# Fitting an antibody Fv to the adapter protein ClpS

A surface that mixes acidic groups with exposed hydrocarbon poses a chemical problem: a binder must cover the oily parts without stranding polar groups away from water. The ATP-dependent Clp protease adapter protein ClpS from Leptothrix cholodnii presents such a site, spread across helices and loops.

Target sequence: MSDQKPNTPNVPAPPDDGQGAVIAEKQLQRVEPPRVYQVVMLNDDFTPMEFVVMVLQQFFRHDLEAATQIMLKIHHEGRAVCGVYTQDVAATKVEMVQAAARRAGHPLQCTMEVA

Starting antibody Fv: VH: QVQLVQSGAEVKKPGASVKVSCKASGYTFTKQEIHWVRQAPGQGLEWMGRIHIKEGLIKYAPRLQDRVTMTRDTSTSTVYMELSSLRSEDTAVYYCARMDKRGLDYWGQGTTVTVSS VL: DVVMTQSPLSLPVTLGQPASISCKSSQSELPELLLLALNWFQQRPGQSPRRLIYEASKRDSGVPDRFSGSGSGTDFTLKISRVEAEDVGVYYCMQHFTAPPTFGQGTRLEIK

This is the structural model for those sequences.
């Protein structure tokens, strides 16, 4: 952006002609991959086990056998990883699960942490 | 030491409402879930609904959802069940019971509600 | 709702003899896990229910060892090895695997 919109940060070297190519390349070369987050479901002693299995299938796309094993891990160990996603997808999964649980009247808790 | 103490017996006319209290002691009230179960004379146990105390999450039995209201008061460690538009078939003993991960572990003494036709 | 079916509904027993109560579930999904969420209750005449058994087979605190629970899948049994006079009452199974929790119809145990 010339007169009105700056560009770019600077940094060390620029835009728009030869400098634009250098800056664009530098930005591309230094872009870190998005951090991945694991979504973790927590035991709460009140949410029915069948509901937990259903959530794992519907929102995390596990088949019945995998969802059952994850539910048992939550039940016995207090927590389990449900899946690994980019930050925005993980946040969406957490929100959707907690909303669905609350609509069903269950205190099921789900959180996210860096993997 | 866990104790659930319910309010006393009530006699009501059809169309009235009743509000039963259940006062909890001997455990951390906000970390538990209270269920309501009733028992008509000579009959079995009928689940009415429950309330998760910390979040105030409520689920009612579908047959009763238009007439039942459950509330809690954390300052007095008390839950309430109110049943409106009473009918003779609502004559029953009403129990509160605490849920833990292993099911319903402690029950109140019961509150007899008689609806005279 | 999951239907819990008890049999027999009435159980006259001679003192000192064993008693056995059946509970069968209509649970269709994941019946192998139902045992993790199966209770047995005793209700003595004029009293509130008391939990005897949780997780199908585990005795609750203070429950005499003459009470035992067993079963898997959708079929469960409560046994009393030697019936005593204080065992008179109604016995209920309950599941809390699938919402809402549901009870069997009750089995009335009487001394004959």
């Amino acid at each position: 952006m010339s007169d009105q919109k700056p560009n770019t940060p600077n940094v060390p070297a620029p835009p728009d002609d030869g400098q634009g190519a250098v800056i664009a390349e530098k930005q591309l070369q230094r872009v870190e991959p998005p951090r991945v987050y694991q979504v973790v479901m927590l035991n709460d002693d009140f949410t029915p086990m069948e509901f937990v299995v259903m959530v794992l299938q519907q929102f995390f796309r596990h088949d019945l056998e995998a969802a059952t094993q994850i539910m048992l891990k939550i039940h016995h160990e207090g927590r389990a990883v449900c899946g690994v996603y980019t930050q925005d997808v993980a946040a969406t999964k957490v929100e959707m699960v907690q909303a669905a649980a609350r609509r069903a009247g269950h205190p099921l808790q789900c959180t996210m942490e860096v993997a | 030491q866990v104790q659930l103490v319910q309010s006393g017996a009530e006699v009501k006319k059809p169309g009235a409402s009743v509000k039963v209290s259940c006062k909890a002691s001997g455990y951390t009230f906000t970390k538990q879930e209270i269920h309501w179960v009733r028992q008509a004379p000579g009959q079995g146990l009928e689940w009415m609904g429950r309330i998760h105390i910390k979040e105030g999450l409520i689920k009612y039995a579908p047959r009763l959802q238009d007439r039942v209201t459950m509330t809690r008061d954390t300052s007095t460690s008390t839950v309430y069940m109110e049943l409106s538009s009473l009918r003779s078939e609502d004559t029953a003993v009403y129990y509160c019971a605490r849920m833990d991960k292993r099911g319903l572990d402690y029950w109140g003494q019961g509150t007899t509600v008689t609806v005279s036709s | 709702d999951v239907v819990m079916t008890q049999s027999p509904l009435s159980l006259p027993v001679t003192l000192g003899q064993p008693a056995s109560i059946s509970c069968k579930s209509s649970q269709s999904e994941l019946p192998e896990l139902l045992l993790l969420a199966l209770n047995w209750f005793q209700q003595r005449p004029g009293q509130s229910p008391r939990r005897l058994i949780y997780e199908a087979s585990k005795r609750d605190s203070g429950v005499p060892d003459r009470f035992s629970g067993s079963g898997s899948g959708t079929d469960f049994t409560l046994k009393i090895s030697r019936v005593e006079a204080e065992d008179v009452g109604v016995y209920y199974c309950m599941q809390h695997f699938t919402a809402p929790p549901t009870f069997g119809q009750g089995t009335r145990l009487e001394i004959k």

None of these antibodies was made or assayed, and all structures and binding effects are computed predictions. Residues are numbered sequentially along each chain, not by an antibody convention.

## Mutant 1

Heavy-chain Asp100→Tyr ranked higher than the start and became the running best. In CDR-H3, the aspartate had only grazed target Asp45, whereas tyrosine packed against it, plausibly relieving repulsion between two acids. Heavy-chain Lys101 lost its packing there, but heavy-chain Arg102 gained hydrogen bonds to the target backbone at Asp44, Asp45 and Thr47.

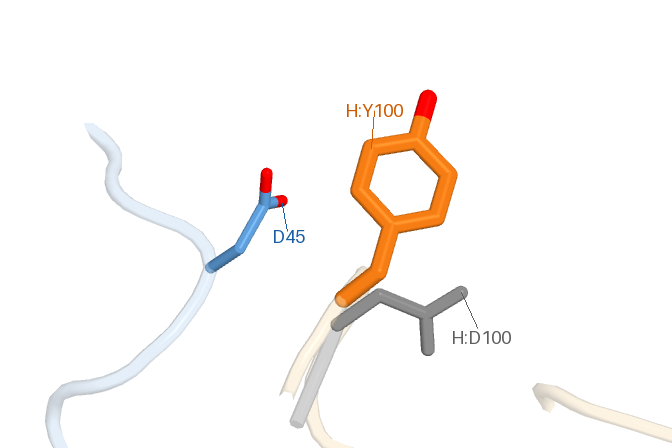
Heavy-chain Asp100→Tyr beside target Asp45, with the old side chain gray, the new one orange and the target blue. Throughout, dashed lines are the polar contacts of just the one model drawn; the text counts only contacts that most of the models share.

## Mutant 2

Heavy-chain Glu55→Trp left the ranking about level and was not kept. This CDR-H2 glutamate had formed a salt bridge with target Arg102 and a hydrogen bond to target Gln109. Tryptophan lost both but packed against target Arg102 and Pro107, so added surface contact may have offset the polar losses.

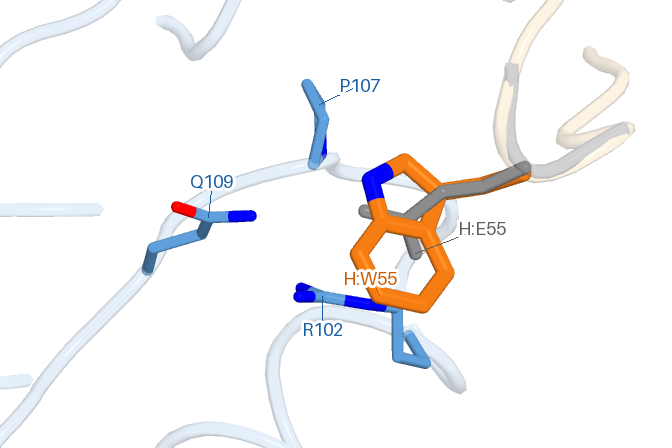
Heavy-chain Glu55→Trp with target Arg102, Pro107 and Gln109.

## Mutant 3

Heavy-chain His52→Asp was expected neither to help nor to hurt, and the running best stood. Histidine in CDR-H2 had rested against target Phe46 and Pro107, while aspartate scarcely reached the proline. That ring packing was apparently dispensable.

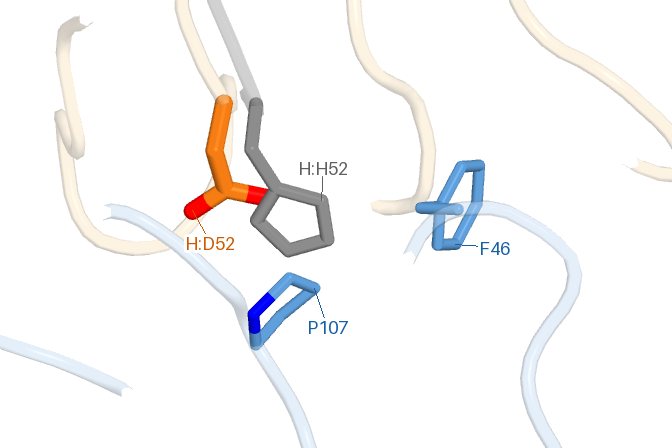
Heavy-chain His52→Asp with target Phe46 and Pro107.

## Mutant 4

Heavy-chain Arg50→Ser/Met99→Tyr/Arg102→Leu ranked far lower and was dropped. The binder shifted, with serine losing the hydrogen bonds to target Gly105 and His106, and position 99 moving from target Phe46 to Asp45. Leucine packed against target Met49 and His75 but made none of arginine's bonds to the target backbone. These polar losses probably mattered, though no single mutation could be blamed.

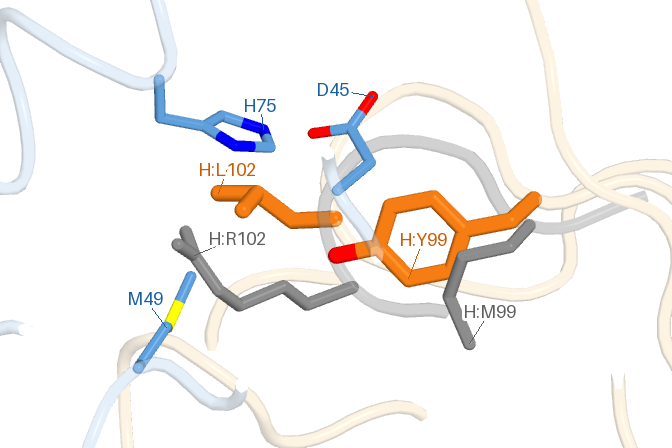
Heavy-chain Arg102→Leu/Met99→Tyr near target Asp45, Met49 and His75, with the old binder overlaid on the new pose.

## Mutant 5

With light-chain Phe97→His, the rank hardly moved, so phenylalanine stayed. This CDR-L3 position lost its packing against target Met49 and Glu50 but kept its backbone hydrogen bonds to both. Such bonds need no particular side chain, which may explain the tolerance.

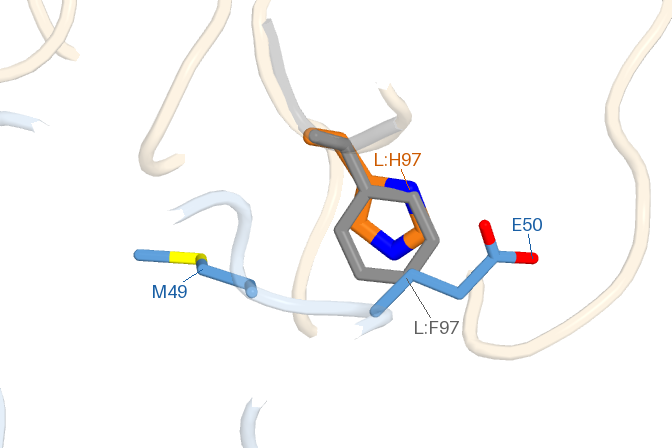
Light-chain Phe97→His with target Met49 and Glu50.

## Mutant 6

Heavy-chain Lys101→Asn/Arg102→Trp with light-chain Leu36→Ile ranked alongside the running best without replacing it. Tryptophan preserved hydrogen bonds to the backbone of target Asp45 and Thr47 while spreading over Phe46, Met49, Met71 and His75. Asparagine bonded through its backbone to target Asp45, and isoleucine kept leucine's contacts. Heavy-chain Met99 and Tyr100 lost their packing, perhaps cancelling the gains.

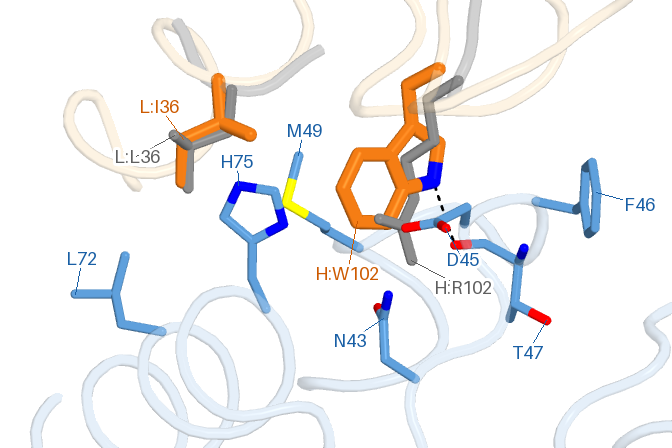
Heavy-chain Arg102→Trp and light-chain Leu36→Ile among target residues including Asp45, Thr47, Met49 and His75.

## Mutant 7

No clear change was predicted for heavy-chain Met99→Gln with light-chain Leu30→Thr, and neither was retained. Glutamine stayed against target Phe46 and added a hydrogen bond to the Asp45 backbone. The smaller threonine, in CDR-L1, still reached target Leu64 but lost Val53. A polar gain may have balanced a hydrophobic loss.

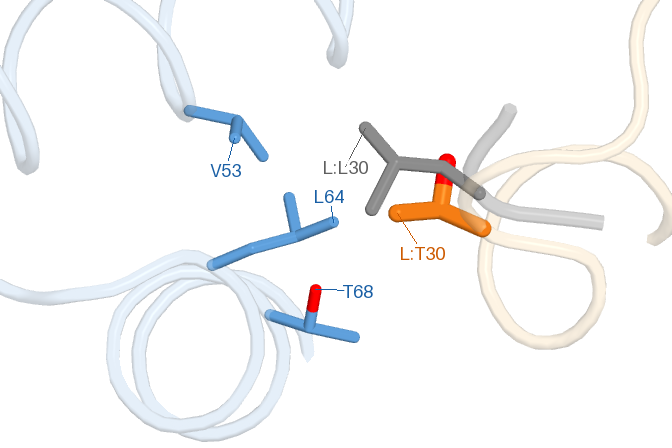
Light-chain Leu30→Thr with target Val53, Leu64 and Thr68.

## Mutant 8

Heavy-chain Gln32→Gly/Tyr100→Arg was expected to help, and both mutations entered the running best. Glutamine had made no lasting target contact, and glycine only brushed target Phe46. Arginine exchanged tyrosine's packing for glancing contact with target Asp45 and Phe46, while light-chain Leu30 reached target Thr68. These contacts explained little. Positive charge near the acidic loop or glycine's flexibility could have contributed.

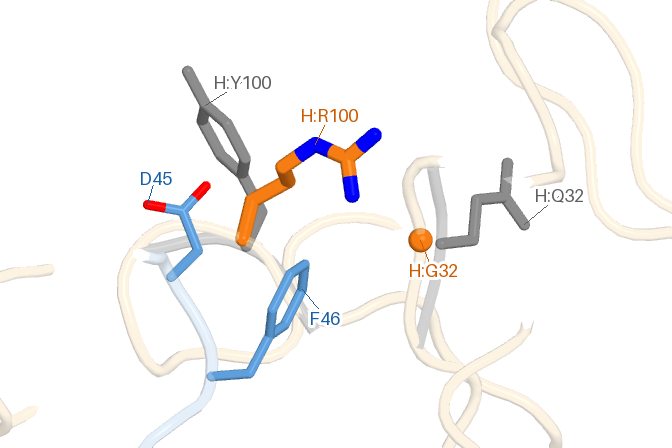
Heavy-chain Gln32→Gly/Tyr100→Arg with target Asp45 and Phe46.

## Mutant 9

Heavy-chain Glu33→Asp/His52→Gln with light-chain Phe97→Leu fell far below the running best and was discarded. The original residues had covered target Phe46, Pro107, Met49 and Glu50. Their replacements lay near the target's N-terminus in a different pose, with the new aspartate close to the like-charged target Asp3. Together, the mutations seemed to undermine the original fit.

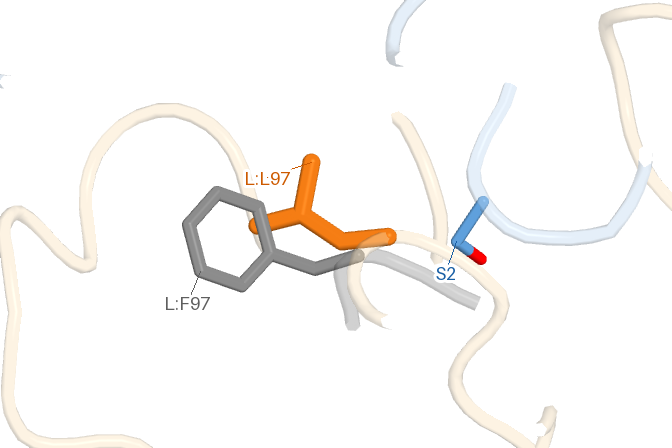
Light-chain Phe97→Leu near target Ser2, with the old binder overlaid on the new pose.

## Mutant 10

Heavy-chain Glu33→Trp/Arg102→Leu with light-chain Phe97→Ser was expected to hurt greatly and was set aside. As the pose shifted, position 33 left target Phe46 for His106. Leucine lost the hydrogen bonds to the target's Asp44–Thr47 loop, and serine lost those to target Met49 and Glu50. Releasing both backbone attachments at once was a likely cause.

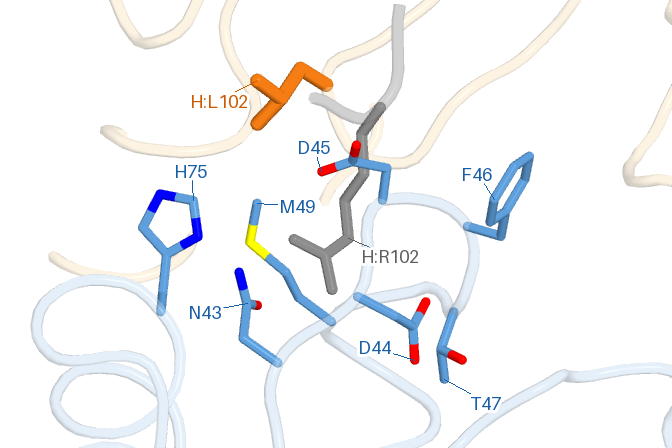
Heavy-chain Arg102→Leu with the target's Asn43–Thr47 loop, Met49 and His75.

## Mutant 11

Heavy-chain Lys31→Asp ranked about the same, leaving the running best unchanged. The CDR-H1 lysine had only skimmed target Phe46, and aspartate made no persistent contact. The position was probably too peripheral for charge reversal to matter.

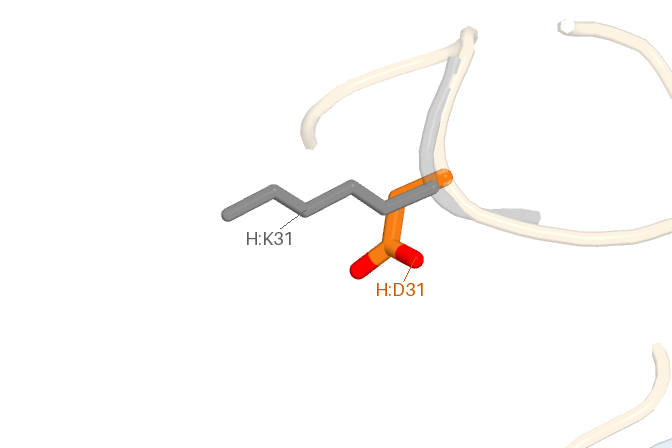
Heavy-chain Lys31→Asp, with no target residue near enough to draw.

## Mutant 12

Heavy-chain Glu33→Phe/Leu57→Tyr/Lys101→Tyr ranked much lower and was not carried forward. The binder adopted another pose, with position 33 moving from target Phe46 to His76 and Glu77. Position 57 left the patch around target Pro107 for the N-terminal segment, and position 101 left target Asp45 for the region around Leu72. The added rings may have been too bulky together for the original arrangement.

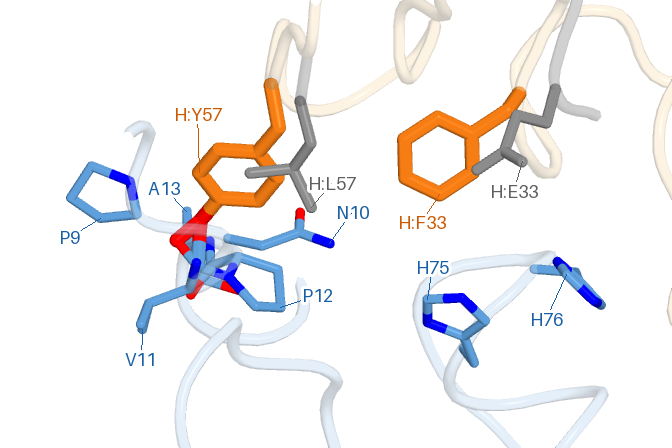
Heavy-chain Glu33→Phe/Leu57→Tyr with target Pro9–Ala13, His75 and His76, the old binder overlaid on the new pose.

## Mutant 13

On its own, heavy-chain Glu33→Asp was expected to hurt, so glutamate stayed. Both residues packed against target Phe46. However, heavy-chain Met99 lost that ring, and heavy-chain Glu55 and Leu57 stopped packing against target Arg102. New contacts, including a salt bridge from heavy-chain Arg100 to target Asp45, did not compensate. Since charge was unchanged, the shorter side chain probably disturbed the surrounding fit.

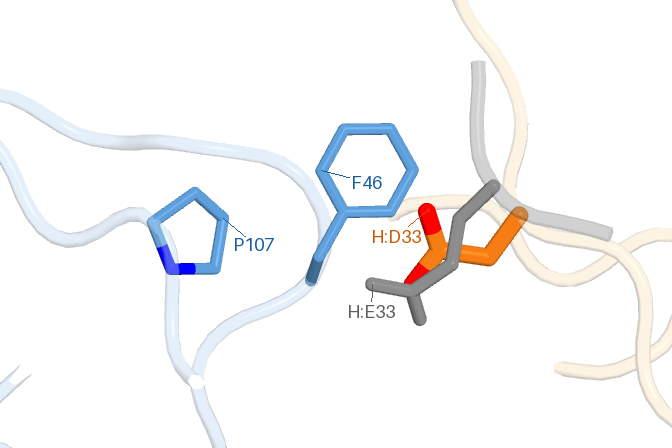
Heavy-chain Glu33→Asp with target Phe46 and Pro107.

## Mutant 14

Heavy-chain Glu33→Lys/Leu57→Tyr/Met99→Ile dropped steeply in rank and was rejected. Glutamate and methionine had flanked target Phe46, while leucine had covered target Arg102 and Gly105–Pro107. The mutant could not be placed reliably on the target, so no new contacts were available to explain the decline.

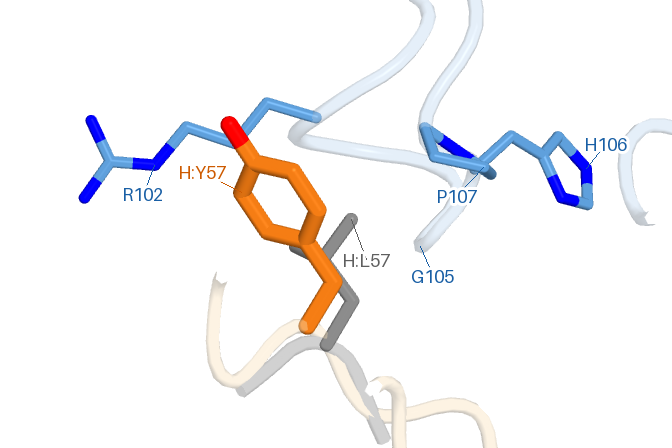
Heavy-chain Leu57→Tyr with target Arg102, Gly105, His106 and Pro107.

## Mutant 15

Light-chain His96→Thr/Thr98→Ser/Ala99→Asp ranked higher and became the running best. In CDR-L3, position 96 gave up a hydrogen bond to the backbone of target Phe46, serine preserved the bond to target Glu50, and aspartate lightly touched target Pro48, Glu50 and His106. Heavy-chain Arg102 gained packing against target Asp45, but heavy-chain Arg50 and His52 lost contacts. Nothing here clearly explained the gain or singled out one mutation.

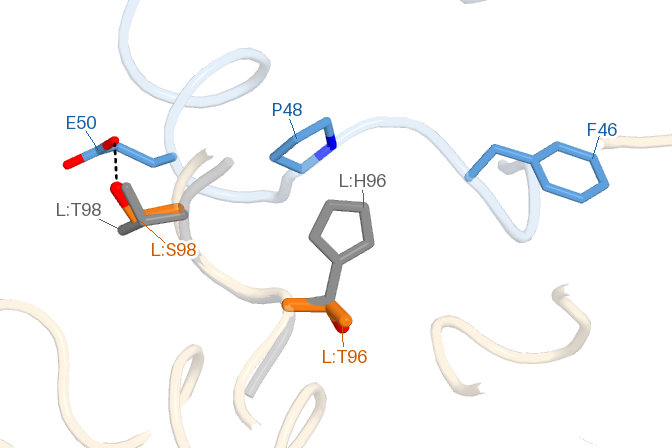
Light-chain His96→Thr/Thr98→Ser with target Phe46, Pro48 and Glu50.

## Mutant 16

Heavy-chain Glu33→Phe was predicted to make little difference and was not adopted. Phenylalanine maintained the packing against target Phe46 and extended it to Pro107. Compared with aspartate in mutant 13, this suggested that reach mattered more than charge, although the light chains differed. It also suggested that this ring alone did not account for mutant 12.

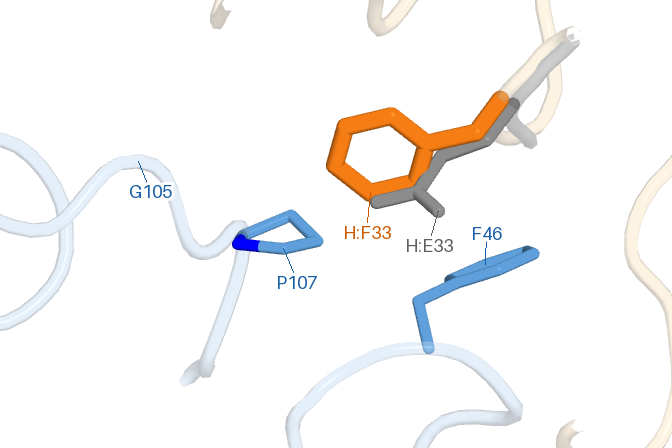
Heavy-chain Glu33→Phe with target Phe46, Gly105 and Pro107.

## Mutant 17

Heavy-chain Arg100→Lys ranked about level, and arginine remained. Both side chains only grazed target Asp45. Their equivalence was consistent with a general electrostatic role that required no precise geometry.

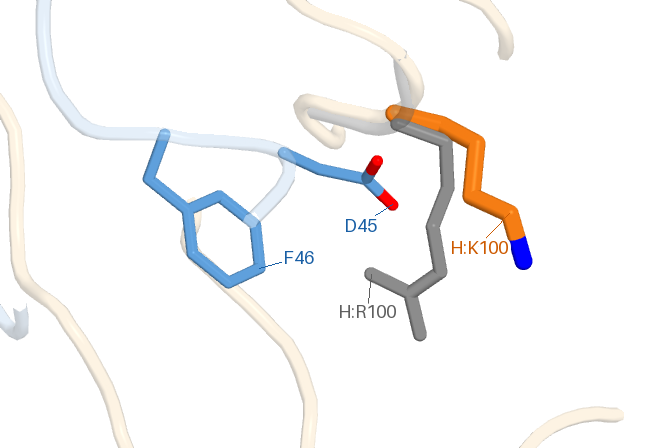
Heavy-chain Arg100→Lys with target Asp45 and Phe46.

## What the predictions favor

Mutant 15 was the best design overall, ranking far higher than the start with a confidently predicted interface. It carried heavy-chain Gln32→Gly/Asp100→Arg and light-chain His96→Thr/Thr98→Ser/Ala99→Asp.

Final sequence: VH: QVQLVQSGAEVKKPGASVKVSCKASGYTFTKGEIHWVRQAPGQGLEWMGRIHIKEGLIKYAPRLQDRVTMTRDTSTSTVYMELSSLRSEDTAVYYCARMRKRGLDYWGQGTTVTVSS VL: DVVMTQSPLSLPVTLGQPASISCKSSQSELPELLLLALNWFQQRPGQSPRRLIYEASKRDSGVPDRFSGSGSGTDFTLKISRVEAEDVGVYYCMQTFSDPPTFGQGTRLEIK

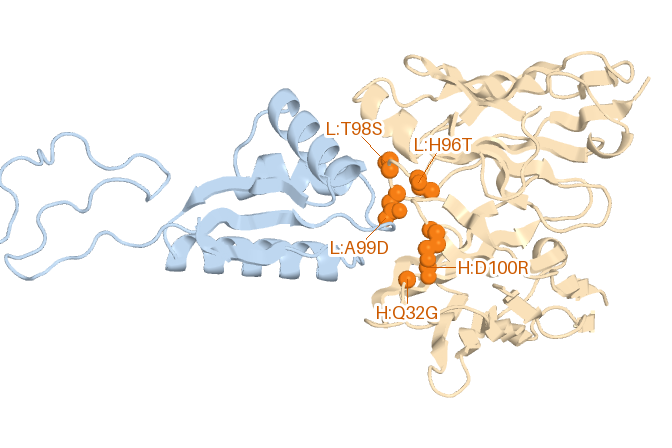
The whole final complex, with the target pale blue, the binder pale orange and side chains that differ from the start as orange spheres.

The predictions favor a binder that hydrogen-bonds to the target's backbone and covers the hydrophobic surface alongside it. Heavy-chain position 102 suits a large hydrogen-bond donor facing the target's Asp44–Thr47 loop: arginine, or tryptophan in the combination tried. Light-chain position 97 holds the backbone of target Met49 and Glu50 with either phenylalanine or histidine, and a small hydroxyl residue at light-chain 98 also bonds to Glu50.

Around these attachments, target Phe46 is covered by heavy-chain Met99 and a side chain with sufficient reach at heavy-chain 33, either glutamate or phenylalanine. Heavy-chain Leu57 covers the target's Pro107 patch, while light-chain Leu30, Leu33 and Leu36 lie against the target helices. Near target Asp45, heavy-chain position 100 does better without an acid, and arginine and lysine serve about equally.

The predictions argue against aspartate at heavy-chain 33 or 100, and against changing several interface residues in ways that displace the pose. Leucine at heavy-chain 102 and tyrosine at heavy-chain 57 also warrant caution: every mutant carrying either ranked far lower, although neither was tried alone.